# Substitutions in a nanobody against a DUF3144 domain-containing protein

Target, a DUF3144 domain-containing protein from Comamonadaceae: MNFQDTATRFERAESGTDSFKILAKDAYQAMKDDPGNAGLYFVIGVAAQSYVRRYEDQGVAPEFADKAKAILVSYNAKIVEALAADAGTRLRLLGEVALDYEWQVQDF

Starting nanobody, numbered sequentially along the chain: QLQLVESGGGLVQAGGSMRLSCAASRNVLSYTVGWHRQAPGKQRELVAKIFLDHIYYADSVKGRFTISRDNTKNTVYLQMNSLKVEDTAVYYCAAQSAISKETYWGQGTQVTVSS

Computed backbone of the complex, before any changes:
């Protein structure tokens, strides 16, 4: 399964922690399968895994879960774009995701 | 699969106000949701769109129209103030996937602004 398929599945899924677990597992597998792009997969893998570690079995509000999912969908959209882009654009998009992740994970 | 139903259109006097609603069949927070309009004989044009905290307005409606959402109702709104005859059109709700770029459209609601 390519990363665009992973991203589409996550976008369409419910906002339960199982969806984030699946995203994390798929991102980790993508790092192994496509190590040249491991940085892109690492950022989303860590973001999804961190959400699971913090909120699994915590009974979070649906609005909070929906927002967290939408943020990770936006990162996945940039990763999909980066995978199809030249090296310079890919590096810029990775930087944008990594920086925004640092800011948004602080708020989870 | 994702279905959008617009409501709230009708006849209004110039200078008046109207609020359109777009009810989605499921949560659309992760989609870019927008309003487009098509006047008779014209091409469909983007009016406003919202994704998370990011909002865009066409120059022709800035300051007069406001897009908002209520995630508990899976509904996106377009508040239209200071309406002009030029705002007369069929207004369509659209939701676009961030990943595939596929767009889902509603059936449209007629807005008619009379002088």
């Amino acid at each position: 399964m390519n990363f665009q398929d992973t991203a589409t599945r996550f976008e369409r899924a419910e906002s339960g922690t199982d969806s984030f677990k699946i995203l994390a597992k798929d991102a980790y597998q993508a790092m192994k399968d496509d190590p040249g792009n491991a940085g892109l997969y690492f950022v989303i893998g860590v973001a999804a895994q961190s959400y699971v570690r913090r909120y699994e079995d915590q009974g979070v509000a649906p609005e909070f879960a929906d927002k967290a999912k939408a943020i990770l969908v936006s990162y996945n959209a940039k990763i999909v774009e980066a995978l199809a882009a030249d090296a310079g654009t890919r590096l810029r998009l990775l930087g944008e995701v990594a920086l925004d992740y640092e800011w948004q994970v602080q708020d989870f | 699969q994702l279905q959008l139903v617009e409501s709230g259109g009708g006849l209004v006097q110039a200078g008046g106000s109207m609020r359109l609603s777009c009810a989605a069949s499921r949560n659309v927070l992760s989609y870019t949701v927008g309003w487009h309009r098509q006047a008779p004989g014209k091409q469909r044009e983007l009016v406003a769109k919202i994704f998370l905290d990011h909002i865009y307005y066409a120059d022709s409606v800035k300051g007069r129209f406001t897009i908002s959402r209520d995630n508990t109702k899976n509904t996106v709104y377009l508040q239209m103030n200071s309406l002009k005859v030029e705002d007369t059109a069929v207004y369509y709700c659209a939701a676009q996937s961030a990943i595939s770029k596929e767009t889902y459209w509603g059936q449209g609601t007629q807005v008619t602004v009379s002088s």

Every structure here, and every verdict on whether a substitution strengthens, weakens or maintains binding, comes from computation rather than measurement.

1. Problem: What happens when Ser100 in the binder's CDR3 changes to Thr? Solution: The variant scores above the start and becomes the incumbent, the design on which further substitutions are made. Ser100 only grazes target Gln4, while Thr100 brushes both Gln4 and Thr8. Threonine keeps the hydroxyl and adds a methyl group, which may fit more closely against this helix.

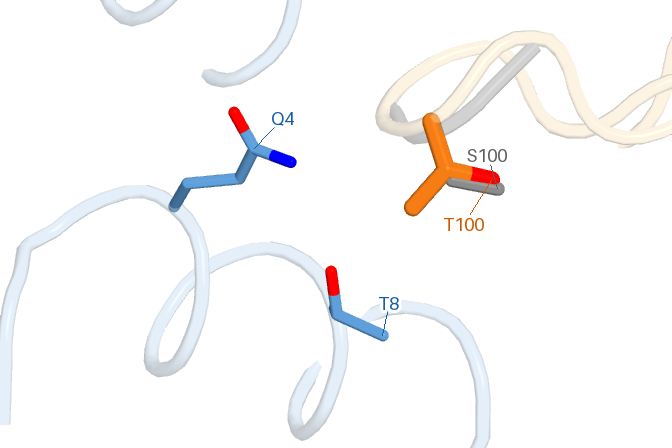
Ser100 to Thr, with the old side chain in gray, the new one in orange, and target Gln4 and Thr8 in blue. In every panel, a dashed line is a polar contact in that particular model; a bond that most other predictions lack is treated as absent in the text.

2. Problem: How does the binder fare with Thr32 to Tyr in CDR1 and His54 to Gln in CDR2? Solution: The pair is predicted to be beneficial, and both are carried forward. Neither position has a lasting target contact before or after, although binder Leu52 now reaches target Ile71. The effect may be indirect, through loop shape, and cannot be assigned to either substitution.

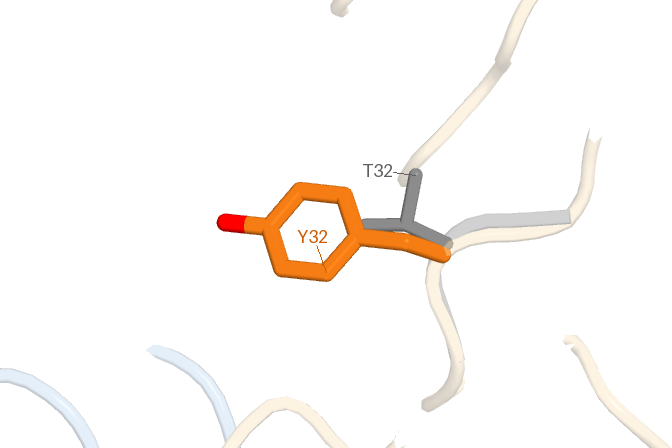
Thr32 to Tyr, with no target residue near enough to be drawn.

3. Problem: What follows from Tyr31 to Glu in CDR1 together with Leu52 to Ile in CDR2? Solution: The modelled interaction gets weaker, so the incumbent stays. Ile52 keeps leucine's contacts with target Ala70 and Ile71. Glu31 lies against target Glu11 as the tyrosine did, but now two negative charges meet. Elsewhere, the hydrogen bond from binder Asn27 to target Asp66 and the salt bridge from binder Glu102 to target Arg12 are among the losses. Repulsion is a plausible cause, though this round does not isolate it.

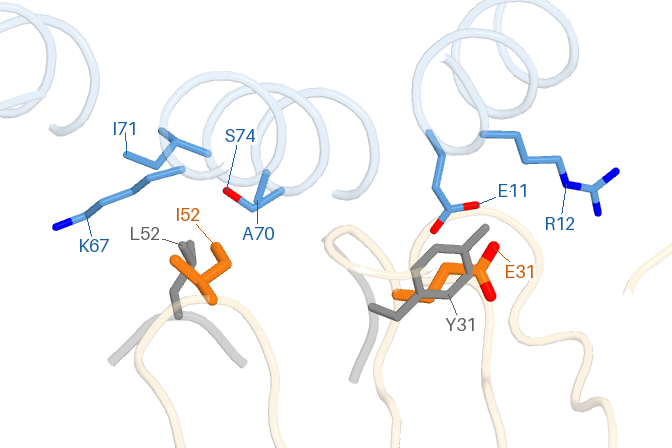
Tyr31 to Glu and Leu52 to Ile, near target Glu11, Arg12, Ala70 and Ile71.

4. Problem: What does Ser30 to Asp do in CDR1? Solution: It scores far below the incumbent. Ser30 rests against target Ala70 and Val73, whereas the Asp variant cannot be placed reliably on the target. A carboxylate is costly to remove from water, and these nonpolar neighbours probably offer little in return.

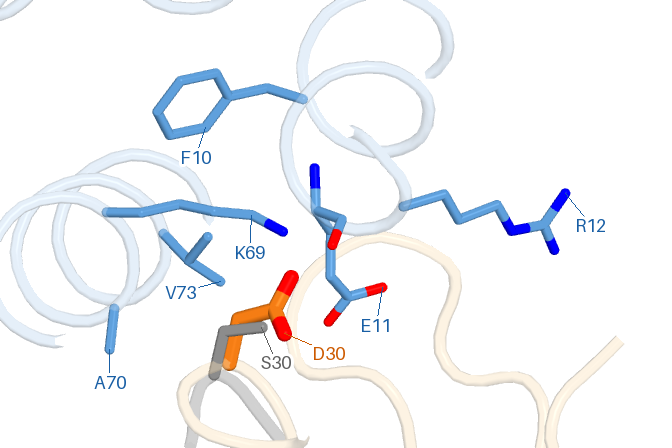
Ser30 to Asp, overlaid on the incumbent's pose, with target Glu11, Lys69, Ala70 and Val73.

5. Problem: Where do Ile99 to Leu and Tyr104 to Gly, both in CDR3, leave the design? Solution: It comes out far behind in the prediction, with no dependable binding pose. Ile99 had nestled between target Ala7, Thr8 and Glu11 on one helix and Val73, Asn76 and Ala77 on another, while Tyr104 only skimmed target Arg12. Leucine's different branching may fit poorly, or glycine may loosen the loop, or both.

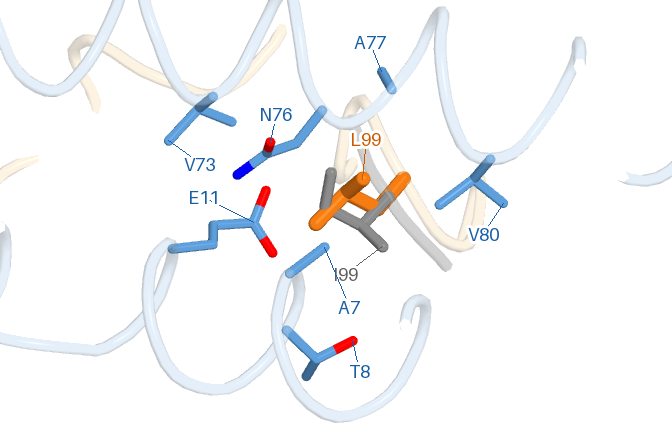
Ile99 to Leu, among target Ala7, Thr8, Glu11, Val73, Asn76 and Ala77.

6. Problem: How does Leu29 to Glu in CDR1 compare with the incumbent? Solution: It is predicted to be neutral and is not kept. Leu29 touches target Asp66, Lys67 and Ala70. Glu29 retains Lys67 and Ala70, and binder Arg26 gains a hydrogen bond to the backbone of target Arg12. The position may be exposed enough for glutamate to pack with its stem while leaving its charge in water.

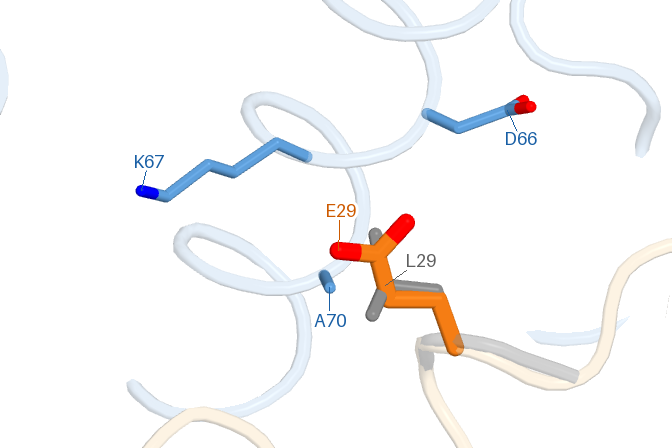
Leu29 to Glu, beside target Asp66, Lys67 and Ala70.

7. Problem: What is the effect of Ala98 to Trp in CDR3? Solution: The modelled interaction gets much weaker. The backbone hydrogen bond to target Glu11 survives, the new ring meets target Val73, Ser74 and Ala77, and binder Phe51 picks up target Ala70. These added contacts do not explain the loss. One possibility is that so large and rigid a ring fits only with strain.

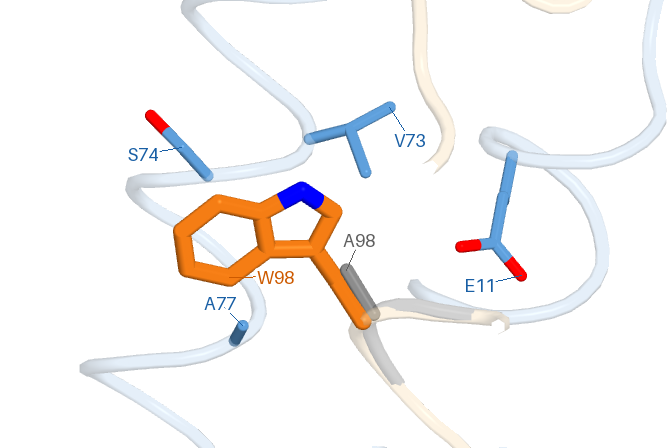
Ala98 to Trp, with target Glu11, Val73, Ser74 and Ala77.

8. Problem: How does the binder respond to Ile99 to Val? Solution: The variant scores below the incumbent. Val99 still touches target Ala7 and Glu11 but gives up Thr8, Val73, Asn76 and Ala77. Valine branches like isoleucine and is one carbon smaller, so it appears too short to span the space between the helices.

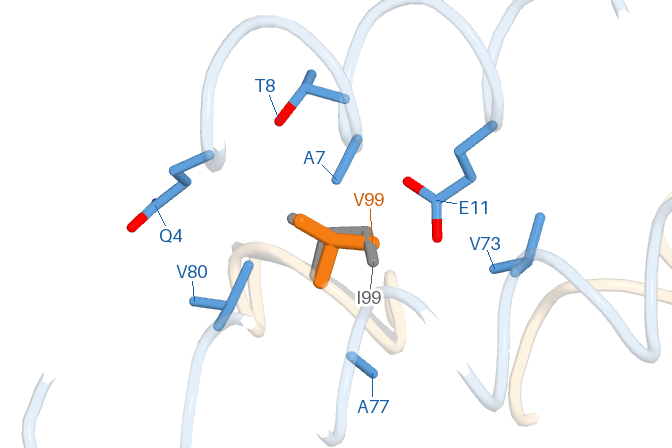
Ile99 to Val, with target Ala7, Thr8, Glu11, Val73 and Ala77.

9. Problem: What about Ile99 to Met at the same binder position? Solution: This is predicted to be strongly deleterious. Isoleucine's packing across both helices gives way to a complex with no trustworthy arrangement. Methionine is hydrophobic but unbranched and flexible, which suggests that the site selects for shape as well as nonpolar character.

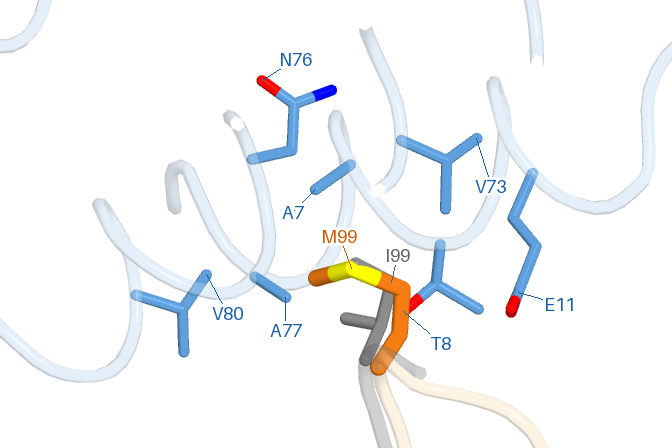
Ile99 to Met, among target Ala7, Thr8, Glu11, Val73, Asn76 and Ala77.

10. Problem: What comes of combining Leu52 to Val in CDR2 with Ser97 to Tyr in CDR3? Solution: The pair scores far below the incumbent, and its placement on the target is uncertain. Leu52 had lain against target Ala70 and Ile71, and Ser97 had hydrogen-bonded to target Glu11. Valine has less reach and tyrosine may not fit where serine did, but their effects cannot be separated here.

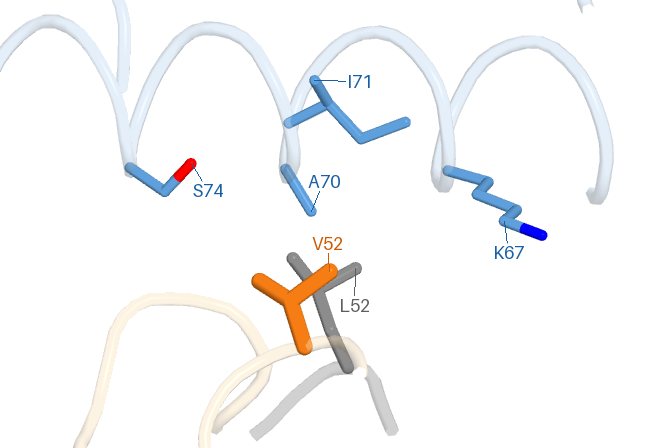
Leu52 to Val, near target Lys67, Ala70, Ile71 and Ser74.

11. Problem: What is the effect of Ala98 to Leu in CDR3? Solution: The modelled interaction gets stronger, and this variant becomes the incumbent. Leu98 keeps the backbone hydrogen bond to target Glu11 and adds packing against Val73 and Ser74, while binder Phe51 gains target Ala70. Tryptophan made similar contacts, so the likely difference is that the smaller, more adaptable leucine covers this patch without crowding it.

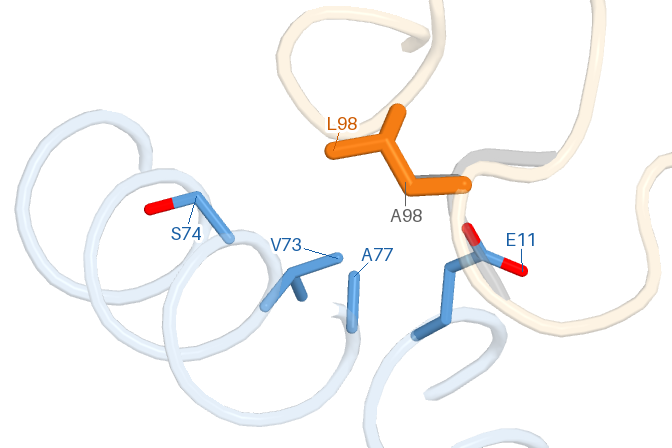
Ala98 to Leu, with target Glu11, Val73, Ser74 and Ala77.

12. Problem: How do Ile99 to Asn and Thr100 to Tyr fare together in CDR3? Solution: They come out far behind in the prediction, without a convincing pose. In the incumbent, Ile99 contacts target Ala7, Thr8, Glu11, Asn76 and Ala77, and Thr100 leans on Thr8. A polar amide probably replaces that hydrophobic packing poorly, though the bulk of Tyr100 could also contribute.

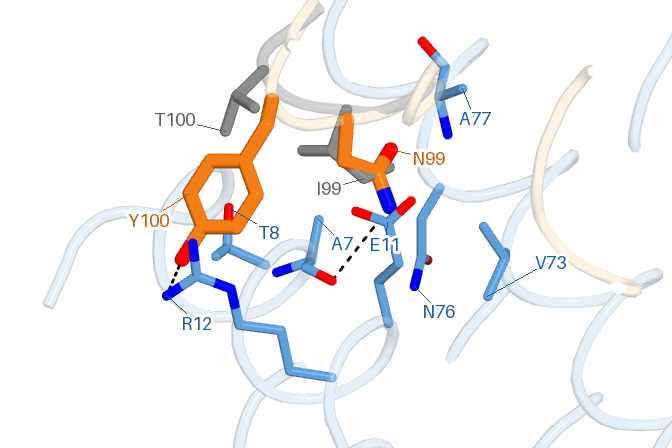
Ile99 to Asn and Thr100 to Tyr, near target Ala7, Thr8, Glu11, Arg12 and Ala77.

13. Problem: What does Arg26 to His do in CDR1? Solution: It scores about level with the incumbent, which stays. Arg26 hydrogen-bonds to the backbone of target Arg12 but also sits near the positive charge of target Lys69. His26 makes no persistent contact, so losing an attraction and a repulsion together may roughly cancel.

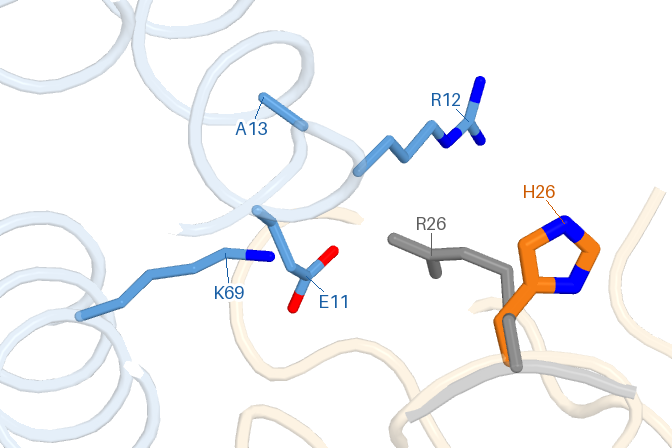
Arg26 to His, with target Glu11, Arg12, Ala13 and Lys69.

14. Problem: What happens with Ile99 to Arg plus Tyr104 to Lys in CDR3? Solution: The combination is predicted to be highly deleterious, and no reliable complex emerges. It removes both the isoleucine between the target helices and the tyrosine at the fringe of target Arg12. Arginine is probably too long and too polar for the first site, and lysine might repel Arg12, but neither is tested alone.

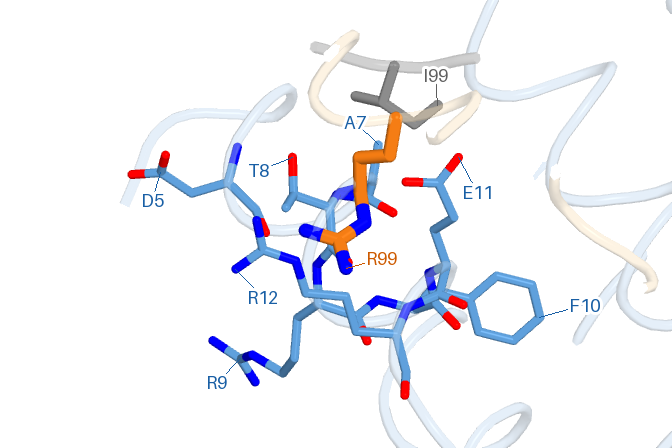
Ile99 to Arg, overlaid on the incumbent's pose, with target Ala7, Thr8, Glu11 and Arg12.

15. Problem: Where does Leu52 to Ala in CDR2 leave the design? Solution: It scores below the incumbent. Leucine's packing against target Ala70 and Ile71 shrinks to a faint touch on Ala70. Binder Asp53 gains a salt bridge to target Lys67, while binder Glu102 loses its own to Arg12. That exchange apparently does not make up for the missing hydrophobic surface.

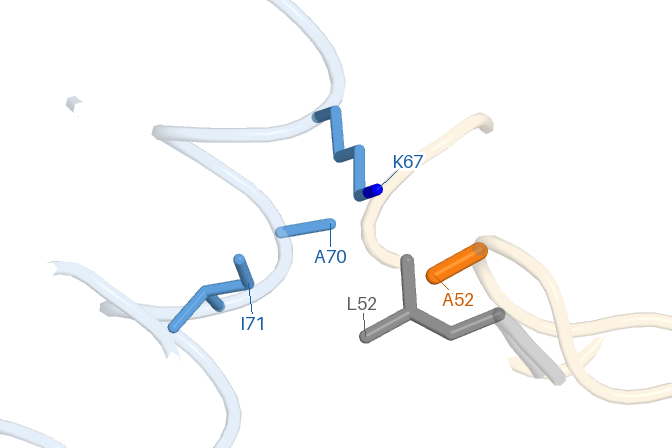
Leu52 to Ala, beside target Lys67, Ala70 and Ile71.

16. Problem: How does Ile99 to Phe in CDR3 compare? Solution: The modelled interaction gets much weaker. Phe99 keeps isoleucine's partners, adds target Val73 and Val80, and makes a backbone hydrogen bond to Gln4. Binder Leu29 also gains target Ala70. However, binder Leu98 loses Val73 and Ser74, and binder Phe51 loses Ala70. The ring may make room for itself by lifting its neighbours off the target.

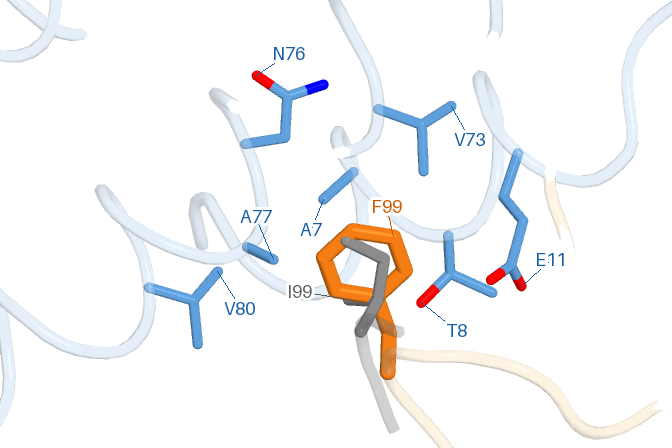
Ile99 to Phe, among target Ala7, Thr8, Glu11, Val73, Ala77 and Val80.

17. Problem: What follows from Ser30 to Asn in CDR1 with Phe51 to Leu in CDR2? Solution: The variant comes out behind in the prediction. Asn30 keeps serine's contacts with target Ala70 and Val73, but Leu51 no longer holds Ala70 and Ser74 as phenylalanine did. Binder Leu29 and Ile99 pick up target Ala70 and Val73, respectively. Lost aromatic packing is the more visible explanation, although a cost from Asn30 cannot be excluded.

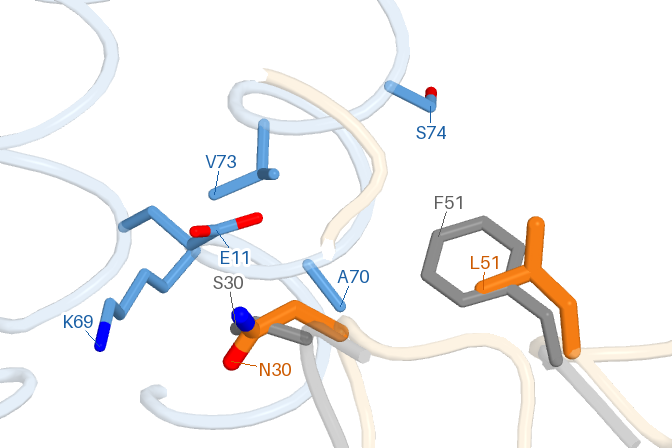
Ser30 to Asn and Phe51 to Leu, near target Ala70, Val73 and Ser74.

18. Problem: What is the effect of Leu98 to Asp in CDR3? Solution: It scores far below the incumbent. Leu98 supplied a backbone hydrogen bond to target Glu11 and packing on Val73 and Ser74, whereas the Asp variant finds no well-defined pose. A negative charge next to Glu11 and against nonpolar Val73 is probably unfavorable on both counts.

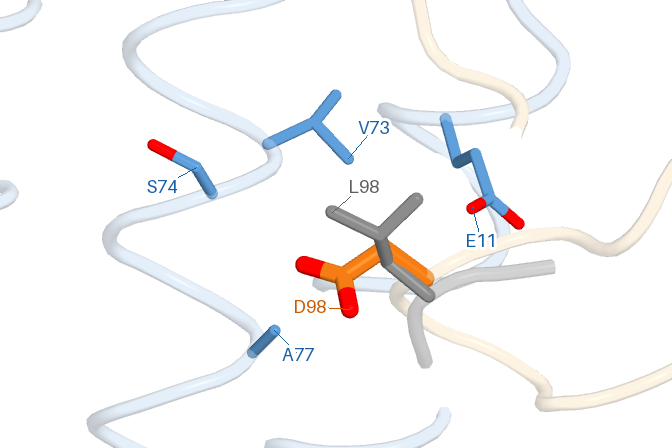
Leu98 to Asp, overlaid on the incumbent's pose, with target Glu11, Val73, Ser74 and Ala77.

The best design overall is the incumbent from round 11, which carries Thr32 to Tyr, His54 to Gln, Ala98 to Leu and Ser100 to Thr. It scores far above the start, and its interface is predicted with confidence.

Final nanobody: QLQLVESGGGLVQAGGSMRLSCAASRNVLSYYVGWHRQAPGKQRELVAKIFLDQIYYADSVKGRFTISRDNTKNTVYLQMNSLKVEDTAVYYCAAQSLITKETYWGQGTQVTVSS

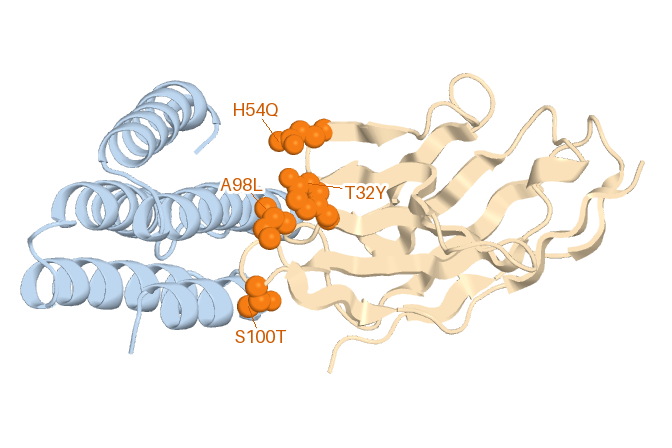
The whole final complex, with the target in pale blue, the binder in pale orange and the side chains that differ from the start as orange spheres.

Against this helical surface, the predictions favor hydrophobic side chains of closely matched size, above all in CDR3. Binder position 99 prefers isoleucine, lodged between the helix bearing target Ala7 and the one bearing Ala77. Valine, methionine and phenylalanine each fall behind it as single substitutions. Position 98 prefers a medium-sized aliphatic residue, leucine, against target Val73 and Ser74, and position 100 does better with threonine than serine beside target Thr8.

In CDR2, the predictions support keeping Phe51 and Leu52 over target Ala70, Ile71 and Ser74, though the evidence for Phe51 comes from a paired change. Binder Tyr32 and Gln54 are favored as a pair, without steady contacts of their own. Around this core, the best design retains polar links from binder Asn27 to target Asp66, from binder Ser97 and the Leu98 backbone to target Glu11, and from binder Glu102 to target Arg12. Binder positions 26 and 29 each tolerate the one alternative tried.

The predictions argue against aspartate at binder positions 30 and 98, against large aromatic rings at 98 and 99, and against trimming the side chains at 52 and 99. Paired rounds also cast doubt on an acid at 31 and on polar or charged residues at 99. Extra contacts alone are a poor guide, and the favored side chain appears to be the one that fills its space while leaving its neighbours' packing largely intact.